Editing a nanobody against a phage protein from Eubacteriales

The target is a phage protein from Eubacteriales, or possibly one domain of it: MADNCIVCGKSLSISQYSGDGKYKSCPSCSQNNGKEHVYYEYPEHFGTTQKRASAKRPEGPQSHCESCRFDRGTYPKETLCREINK

The starting nanobody, numbered sequentially rather than by an antibody scheme, is: QVQLQESGGGLVQTGGSLRLSCKASGRSLSDFDMAWSRQAPGKQREFVASIYAEGGYTYYSGSVKGRFTVSRDNAKETVYLQMNDLKPEDSAVYYCAALGEEEEGGIISPTRYWGRGTQVTVSS

Predicted structure:
Amino acid sequence: MADNCIVCGKSLSISQYSGDGKYKSCPSCSQNNGKEHVYYEYPEHFGTTQKRASAKRPEGPQSHCESCRFDRGTYPKETLCREINK
Amino acid sequence: QVQLQESGGGLVQTGGSLRLSCKASGRSLSDFDMAWSRQAPGKQREFVASIYAEGGYTYYSGSVKGRFTVSRDNAKETVYLQMNDLKPEDSAVYYCAALGEEEEGGIISPTRYWGRGTQVTVSS
């Protein structure tokens, strides 16, 4: 099992949203951190797909950030779970 | 599940142009966001360009922006990379990728399906 975030207690392998909805965690970046979720501004750094559209999230957000999905090699400013959930 | 085959590489002079093609089979190209990456000898693979399945939105690395254009033709199951104003530092093996995902035990993992690559060599 992937380790749970030491800040919020939830799995690093599963995306989380900040309470204000302005940030979303990337599972791969969080697993690479290994201790806590890594967030990026949402929706700015995530793509969408109709395959993931739901009543709660009709835009269909991708689970992983664009930098991971496209292997871009550069990442936007990260925000750690301790900053989100303080 | 999807097979990708690149073509169109070759030897070209500085300032020249090439058009790469990436033909998809096994699955419909329309199901995938697509990307081009490249790898020069002794260097890590680097992102070049991407094109979304929905909306056709494109994104380029800073090193190629303004010189390269990615496009897709879903009817031909092909993605293209038009490379203009080529420079020696553009020499690399170019790979196309189809971007998918796998789900196992509630965990979503991105998956990339890679082609075999096509060599581009830009001479001085």

All structures and binding effects described here are computed predictions, not measurements.

The first step puts tyrosine in place of the nanobody's Asp31, in CDR1, and phenylalanine in place of Tyr52, in CDR2. Asp31 makes a backbone hydrogen bond to the target's Lys51, while Tyr52 lies against target Gly47 and Phe70 and hydrogen-bonds to Glu66. The variant is a far poorer predicted binder, with no reliable bound arrangement. Losing the hydroxyl that can reach Glu66 may matter, as may trading an acid for a bulky ring near Lys51. The starting design remains the parent sequence, on which the next edit is made.

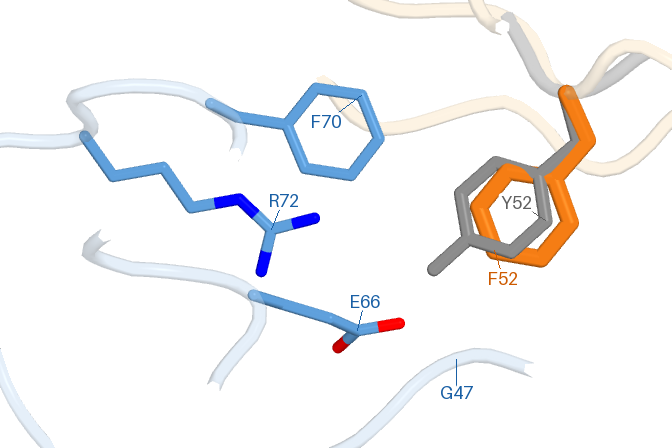
Phenylalanine in place of Tyr52, laid onto the earlier design's pose near target Gly47, Glu66, Phe70 and Arg72, with the old side chain gray, the new one orange and target residues blue. In every panel, a dashed line is a polar contact in that particular model; a bond that most other predictions lack is treated as absent in the text.

The second step tries isoleucine in place of Pro110, a CDR3 residue resting on the target's His64. The result is a comparable predicted binder, and the edit is set aside. Isoleucine keeps His64 and also reaches target Cys68 and Arg69, so a broader contact does not guarantee a gain.

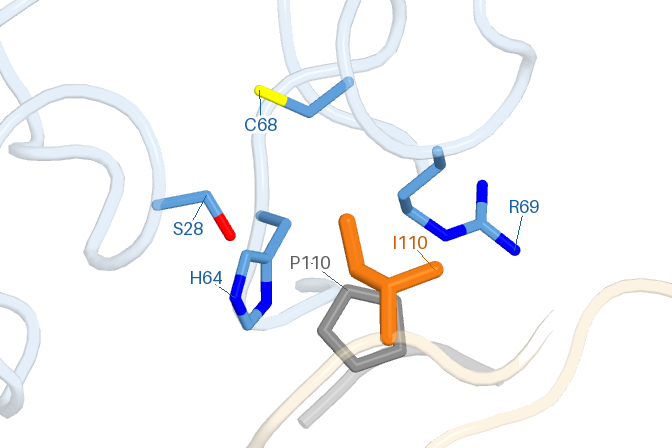
Isoleucine in place of Pro110, with target Ser28, His64, Cys68 and Arg69.

Next comes glutamate in place of Leu99, which sits in CDR3 against the target's Phe70. This makes a much poorer predicted binder, and the parent sequence stands. The model finds no convincing way to seat the variant. A carboxylate is costly to strip of water and probably a poor substitute for leucine beside an aromatic ring.

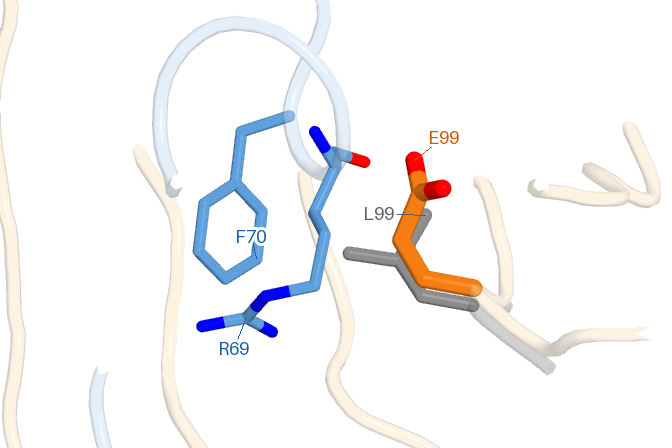
Glutamate in place of Leu99, with target Arg69 and Phe70.

Step four makes two CDR3 edits, valine in place of Ile108 and threonine in place of Ser109. Ile108 touches the target's Arg52 and Ser63, whereas Ser109 has no lasting contact. The pair gives a better predicted binder and becomes the parent sequence. Val108 adds target His64 to the old contacts, Thr109 stays clear of the target, and the nanobody's Glu103 gains a salt bridge with Arg52. The smaller valine may let the loop settle closer, although either edit could be responsible.

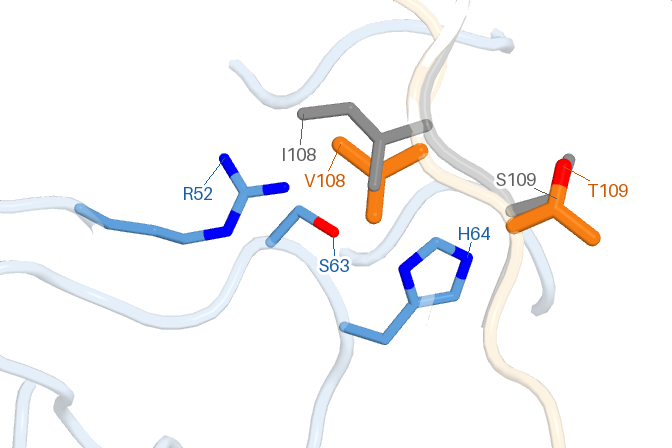
Valine in place of Ile108 and threonine in place of Ser109, with target Arg52, Ser63 and His64.

Step five places isoleucine where Leu99 meets the target's Phe70. A better predicted binder results, and the edit is carried forward. Ile99 lies against both Phe70 and the neighbouring Arg69. The two side chains are the same size and both nonpolar, so shape is the likely cause: isoleucine branches nearer the backbone, which seems to suit this surface.

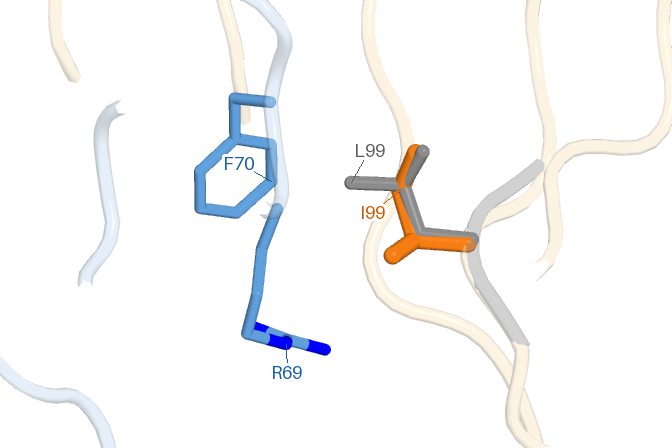
Isoleucine in place of Leu99, with target Arg69 and Phe70.

In step six, the edit is tyrosine in place of Glu104, a CDR3 residue with no consistent target contact. The variant is neither a better nor a poorer predicted binder, and it is not kept. Tyrosine finds no partner either, which probably explains why so large a chemical change matters so little.

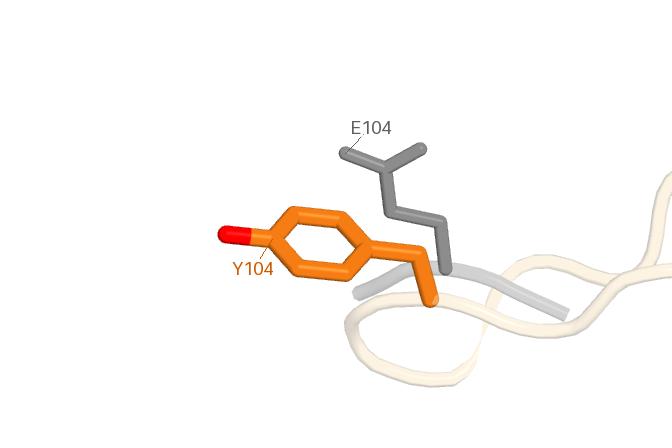
Tyrosine in place of Glu104, with no target residue close enough to draw.

Step seven combines tyrosine in place of Glu104 with proline in place of the nanobody's Ser28, in CDR1. Neither original residue holds on to the target. As a predicted binder, this version is about level with the parent sequence, which stays unchanged. Both new residues remain off the interface, and any stiffening of CDR1 by proline brings no evident benefit.

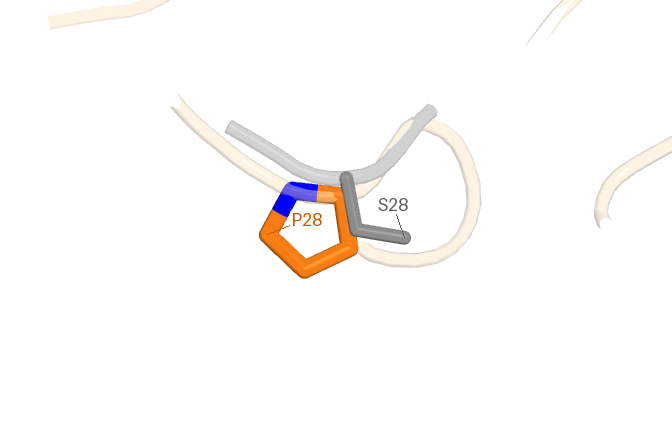
Proline in place of the nanobody's Ser28, with no target residue near enough to show.

Step eight returns to isoleucine in place of Pro110, now with valine in place of Thr111. The proline rests on target His64, and the threonine makes no regular contact. Together the edits yield a better predicted binder, and both enter the parent sequence. Ile110 again spans target His64, Cys68 and Arg69, while Val111 stays out of contact. Isoleucine alone was neutral earlier, but the loop has since changed at three positions. The gain could therefore come from Val111 shaping the loop, from Ile110 in its new setting, or from both.

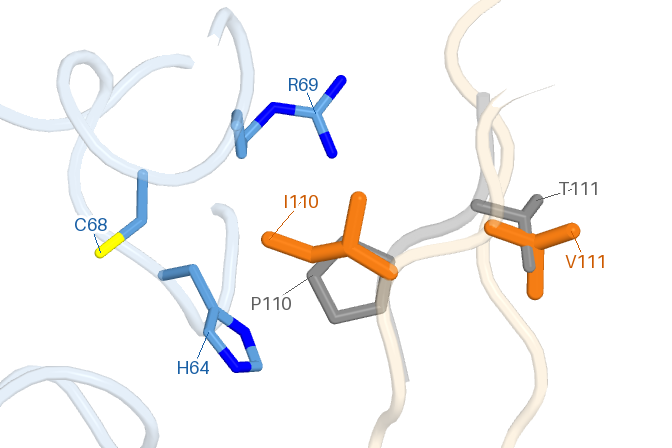
Isoleucine in place of Pro110 and valine in place of Thr111, with target His64, Cys68 and Arg69.

Step nine tests glutamate in place of Ile99, which lies against the target's Arg69 and Phe70. It produces a far poorer predicted binder and is dropped. Glu99 only grazes Arg69 and loses Phe70. Although an acid beside an arginine might look attractive, both glutamate substitutions here suggest that this spot needs nonpolar packing.

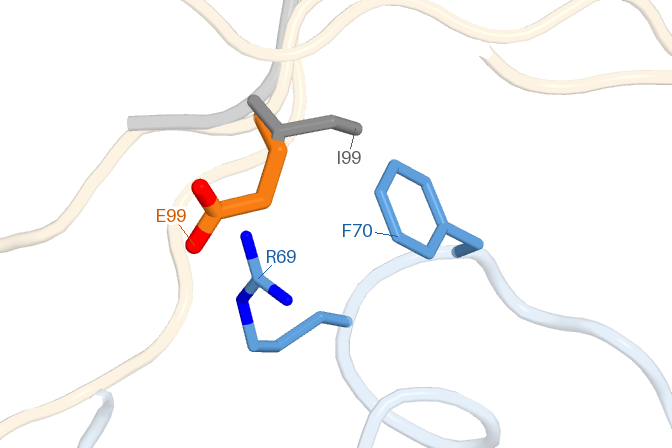
Glutamate in place of Ile99, with target Arg69 and Phe70.

The tenth step introduces glutamate in place of Ser50, a CDR2 residue touching the target's Phe70. The outcome is an essentially equivalent predicted binder, so serine stays. Glu50 keeps the Phe70 contact and forms a salt bridge with target Arg72, but it also approaches the negatively charged Glu66. Attraction and repulsion plausibly cancel.

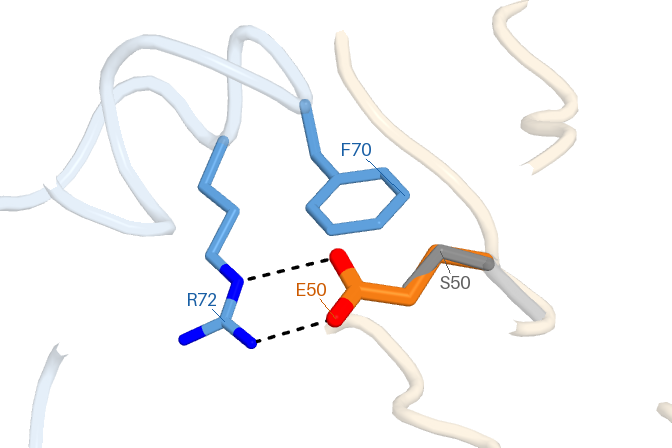
Glutamate in place of Ser50, with target Phe70 and Arg72.

Step eleven uses isoleucine in place of Gly100, a CDR3 residue with no stable hold on the target. This variant is a better predicted binder and takes over as the parent sequence. Ile100 itself only brushes target Lys51. Its neighbour Glu101, however, gains a backbone hydrogen bond to target Arg52, contact with Gln62 and a hydrogen bond to the backbone of Ser63, while the nanobody's Ile107 leaves target Ser13. Replacing flexible glycine with a branched residue may help indirectly, by steadying the loop and positioning Glu101.

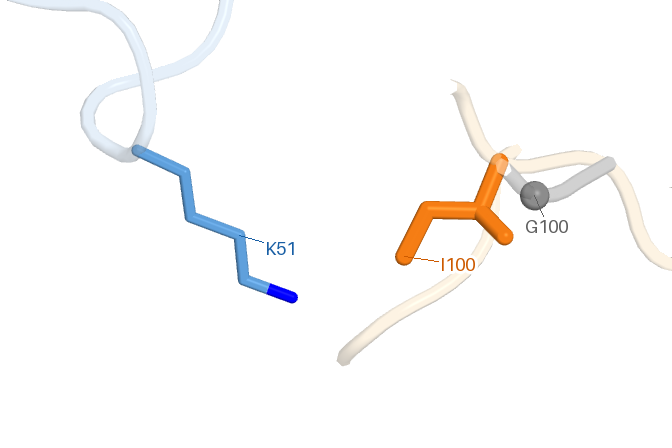
Isoleucine in place of Gly100, with target Lys51.

Step twelve examines glutamine in place of Glu101. This glutamate forms a salt bridge with the target's Arg52, hydrogen-bonds to Arg52, Ser63 and His64, and lies against Gln62, Ser63 and Arg69. The glutamine version is a much poorer predicted binder and is discarded. Gln101 hydrogen-bonds to Gln62 and Ser63 and still touches Arg69, but loses Arg52 and His64. The nanobody's Val108 also parts from Arg52, and a new salt bridge from its framework Arg45 to target Asp71 does not compensate. Because glutamine is nearly the same shape as glutamate, the charged carboxylate is probably what counts.

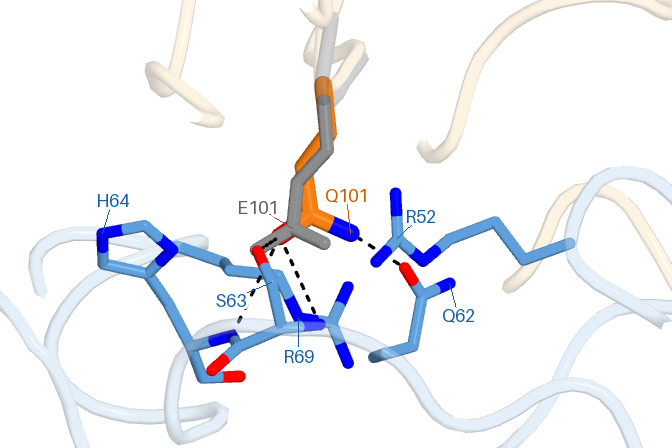
Glutamine in place of Glu101, with target Arg52, Gln62, Ser63, His64 and Arg69.

Step thirteen pairs tyrosine in place of Ile99 with leucine in place of Val108. Ile99 meets the target's Arg69 and Phe70, and Val108 meets Arg52, Ser63 and His64. What emerges is a far poorer predicted binder, and neither edit is kept. Tyr99 retains both partners, but Leu108 touches only Arg52. The nanobody's Glu101 gains a hydrogen bond to Ser63 yet loses Gln62, Glu103 loses its salt bridge with Arg52, and Ile107 comes away from target Ile14. One or both larger side chains may push the loop out of position.

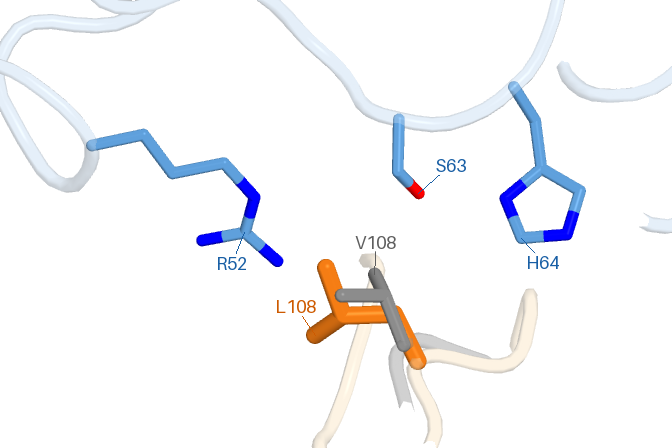
Leucine in place of Val108, with target Arg52, Ser63 and His64.

Step fourteen brings arginine in place of Glu101 and threonine in place of Val108. Both original residues engage the target's Arg52, Ser63 and His64, and Glu101 also reaches Gln62 and Arg69. The double variant is a far poorer predicted binder, leaving the parent sequence as it was. No dependable complex is modelled. A positive charge near Arg52 and Arg69 is a likely cause, given the glutamine result, though the more polar residue at 108 may contribute.

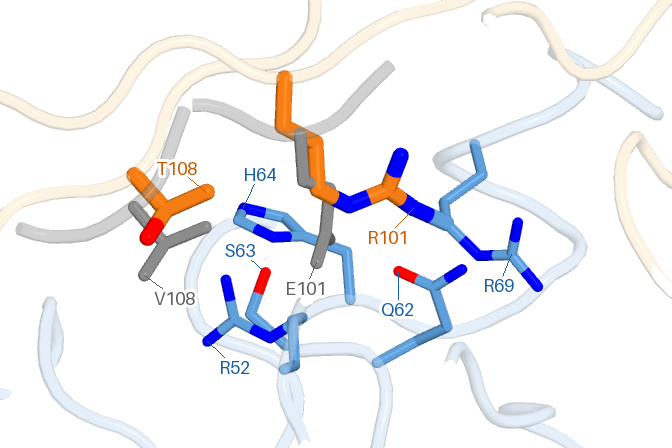
Arginine in place of Glu101 and threonine in place of Val108, with target Arg52, Gln62, Ser63, His64 and Arg69.

In step fifteen, the edits are glycine in place of Ile99 and lysine in place of Arg112. Ile99 covers the target's Arg69 and Phe70, while Arg112, also in CDR3, hydrogen-bonds to the backbone of Cys68 and Arg69. The combination is a much poorer predicted binder and is not adopted. Gly99 has no lasting contact. Lys112 keeps the bond to Arg69 and forms a salt bridge with target Asp71, but loses Cys68. The nanobody's Glu101 moves against His64 and loses its backbone bond to Arg52. Removing the side chain at 99 plausibly leaves a gap, but its cost cannot be separated from that of the lysine.

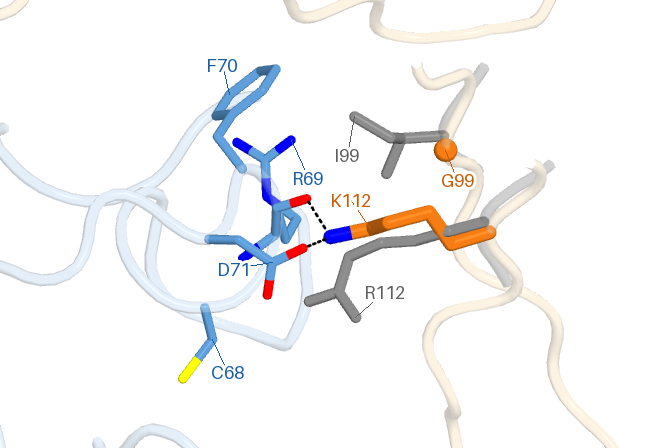
Lysine in place of Arg112 and glycine in place of Ile99, with target Cys68, Arg69, Phe70 and Asp71.

Step sixteen puts leucine in place of Ile110, which touches target His64, Cys68 and Arg69, and threonine in place of Val111, which has no regular partner. This is a poorer predicted binder, so the parent sequence holds. Leu110 meets the same residues and Thr111 remains out of contact, while the nanobody's Glu101 and Arg112 gain packing against His64 and Asp71, respectively. The contacts do not explain the decline. As in step eight, the version with valine at 111 fares better, but position 110 changes too.

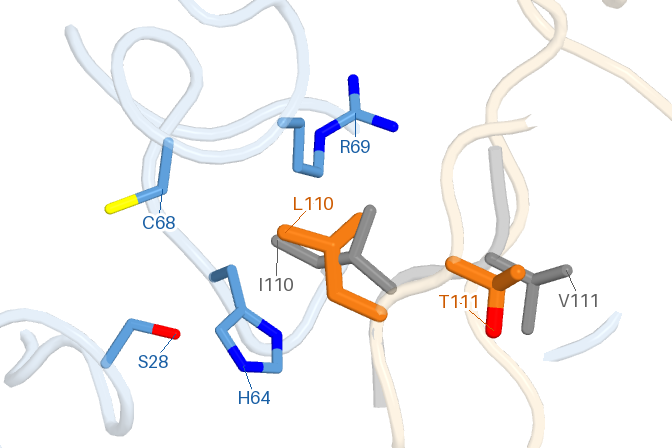
Leucine in place of Ile110 and threonine in place of Val111, with target Ser28, His64, Cys68 and Arg69.

Step seventeen tries aspartate in place of Glu54, a CDR2 residue that rests on the target's Thr49 and hydrogen-bonds to it and to the backbone of Gln50. The variant is a similar predicted binder and is not carried forward. The shorter Asp54 loses these contacts, and Glu101 loses its backbone bond to target Arg52. These interactions apparently add little, perhaps because water can satisfy the same polar groups.

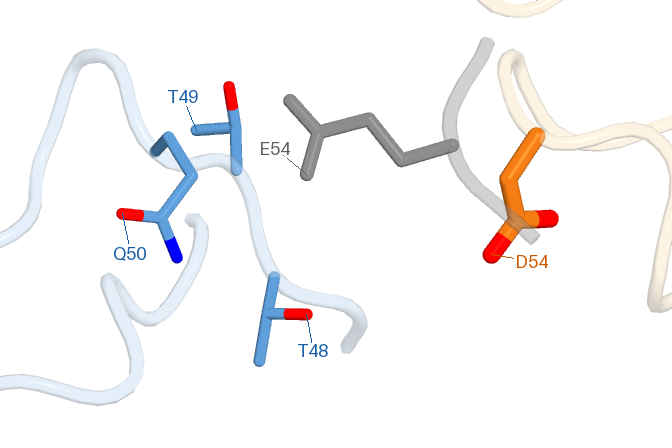
Aspartate in place of Glu54, with target Thr48, Thr49 and Gln50.

The best design overall is the parent sequence established in step eleven: QVQLQESGGGLVQTGGSLRLSCKASGRSLSDFDMAWSRQAPGKQREFVASIYAEGGYTYYSGSVKGRFTVSRDNAKETVYLQMNDLKPEDSAVYYCAAIIEEEEGGIVTIVRYWGRGTQVTVSS

It is a far better predicted binder than the starting nanobody, with a confidently modelled interface. All its edits lie in CDR3: Ile99, Ile100, Val108, Thr109, Ile110 and Val111.

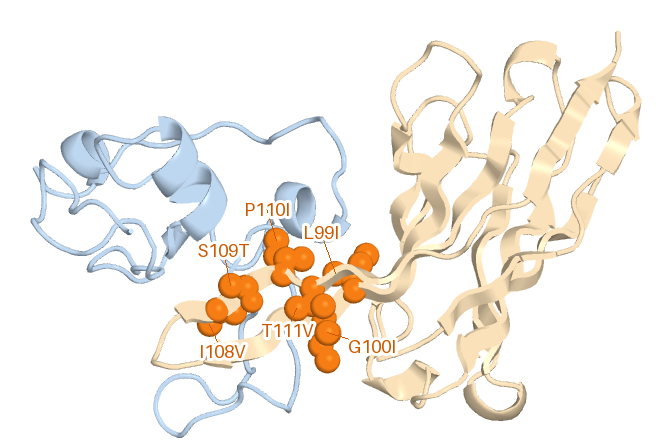
The whole final complex, with the target pale blue, the nanobody pale orange and side chains that differ from the start as orange spheres.

Against this target, the predictions favor a nonpolar side chain on the helical Arg69 and Phe70, and an acid facing Arg52. Nanobody position 99 supplies the first, with isoleucine the best residue tried. Glu101 supplies the second, and even glutamine is a poor replacement. They also favor isoleucine over glycine at 100, compact Val108 against target Arg52, Ser63 and His64 in combination with Thr109, and Ile110 against His64, Cys68 and Arg69 in combination with Val111.

Around this core, the modelled nanobody surrounds target Phe70 with Asp33, Phe47, Ser50 and Tyr52, and meets Arg72 with Phe47 and Tyr59. Its Asp31, Asp33 and Glu103 pair with target Lys51, Arg69 and Arg52, respectively, and Arg112 binds the backbone of Cys68 and Arg69. None of these nanobody residues except Ser50 is edited alone, so their individual worth is uncertain.

The predictions argue most clearly against an acid at 99 and against losing the negative charge at 101. More tentatively, they discourage extra bulk at 99 and 108, and glycine at 99. The edits tried at nanobody positions 28, 50, 54 and 104 offer no expected gain, so the favored route is to refine the shape of CDR3 while keeping its nonpolar packing and its glutamate at 101.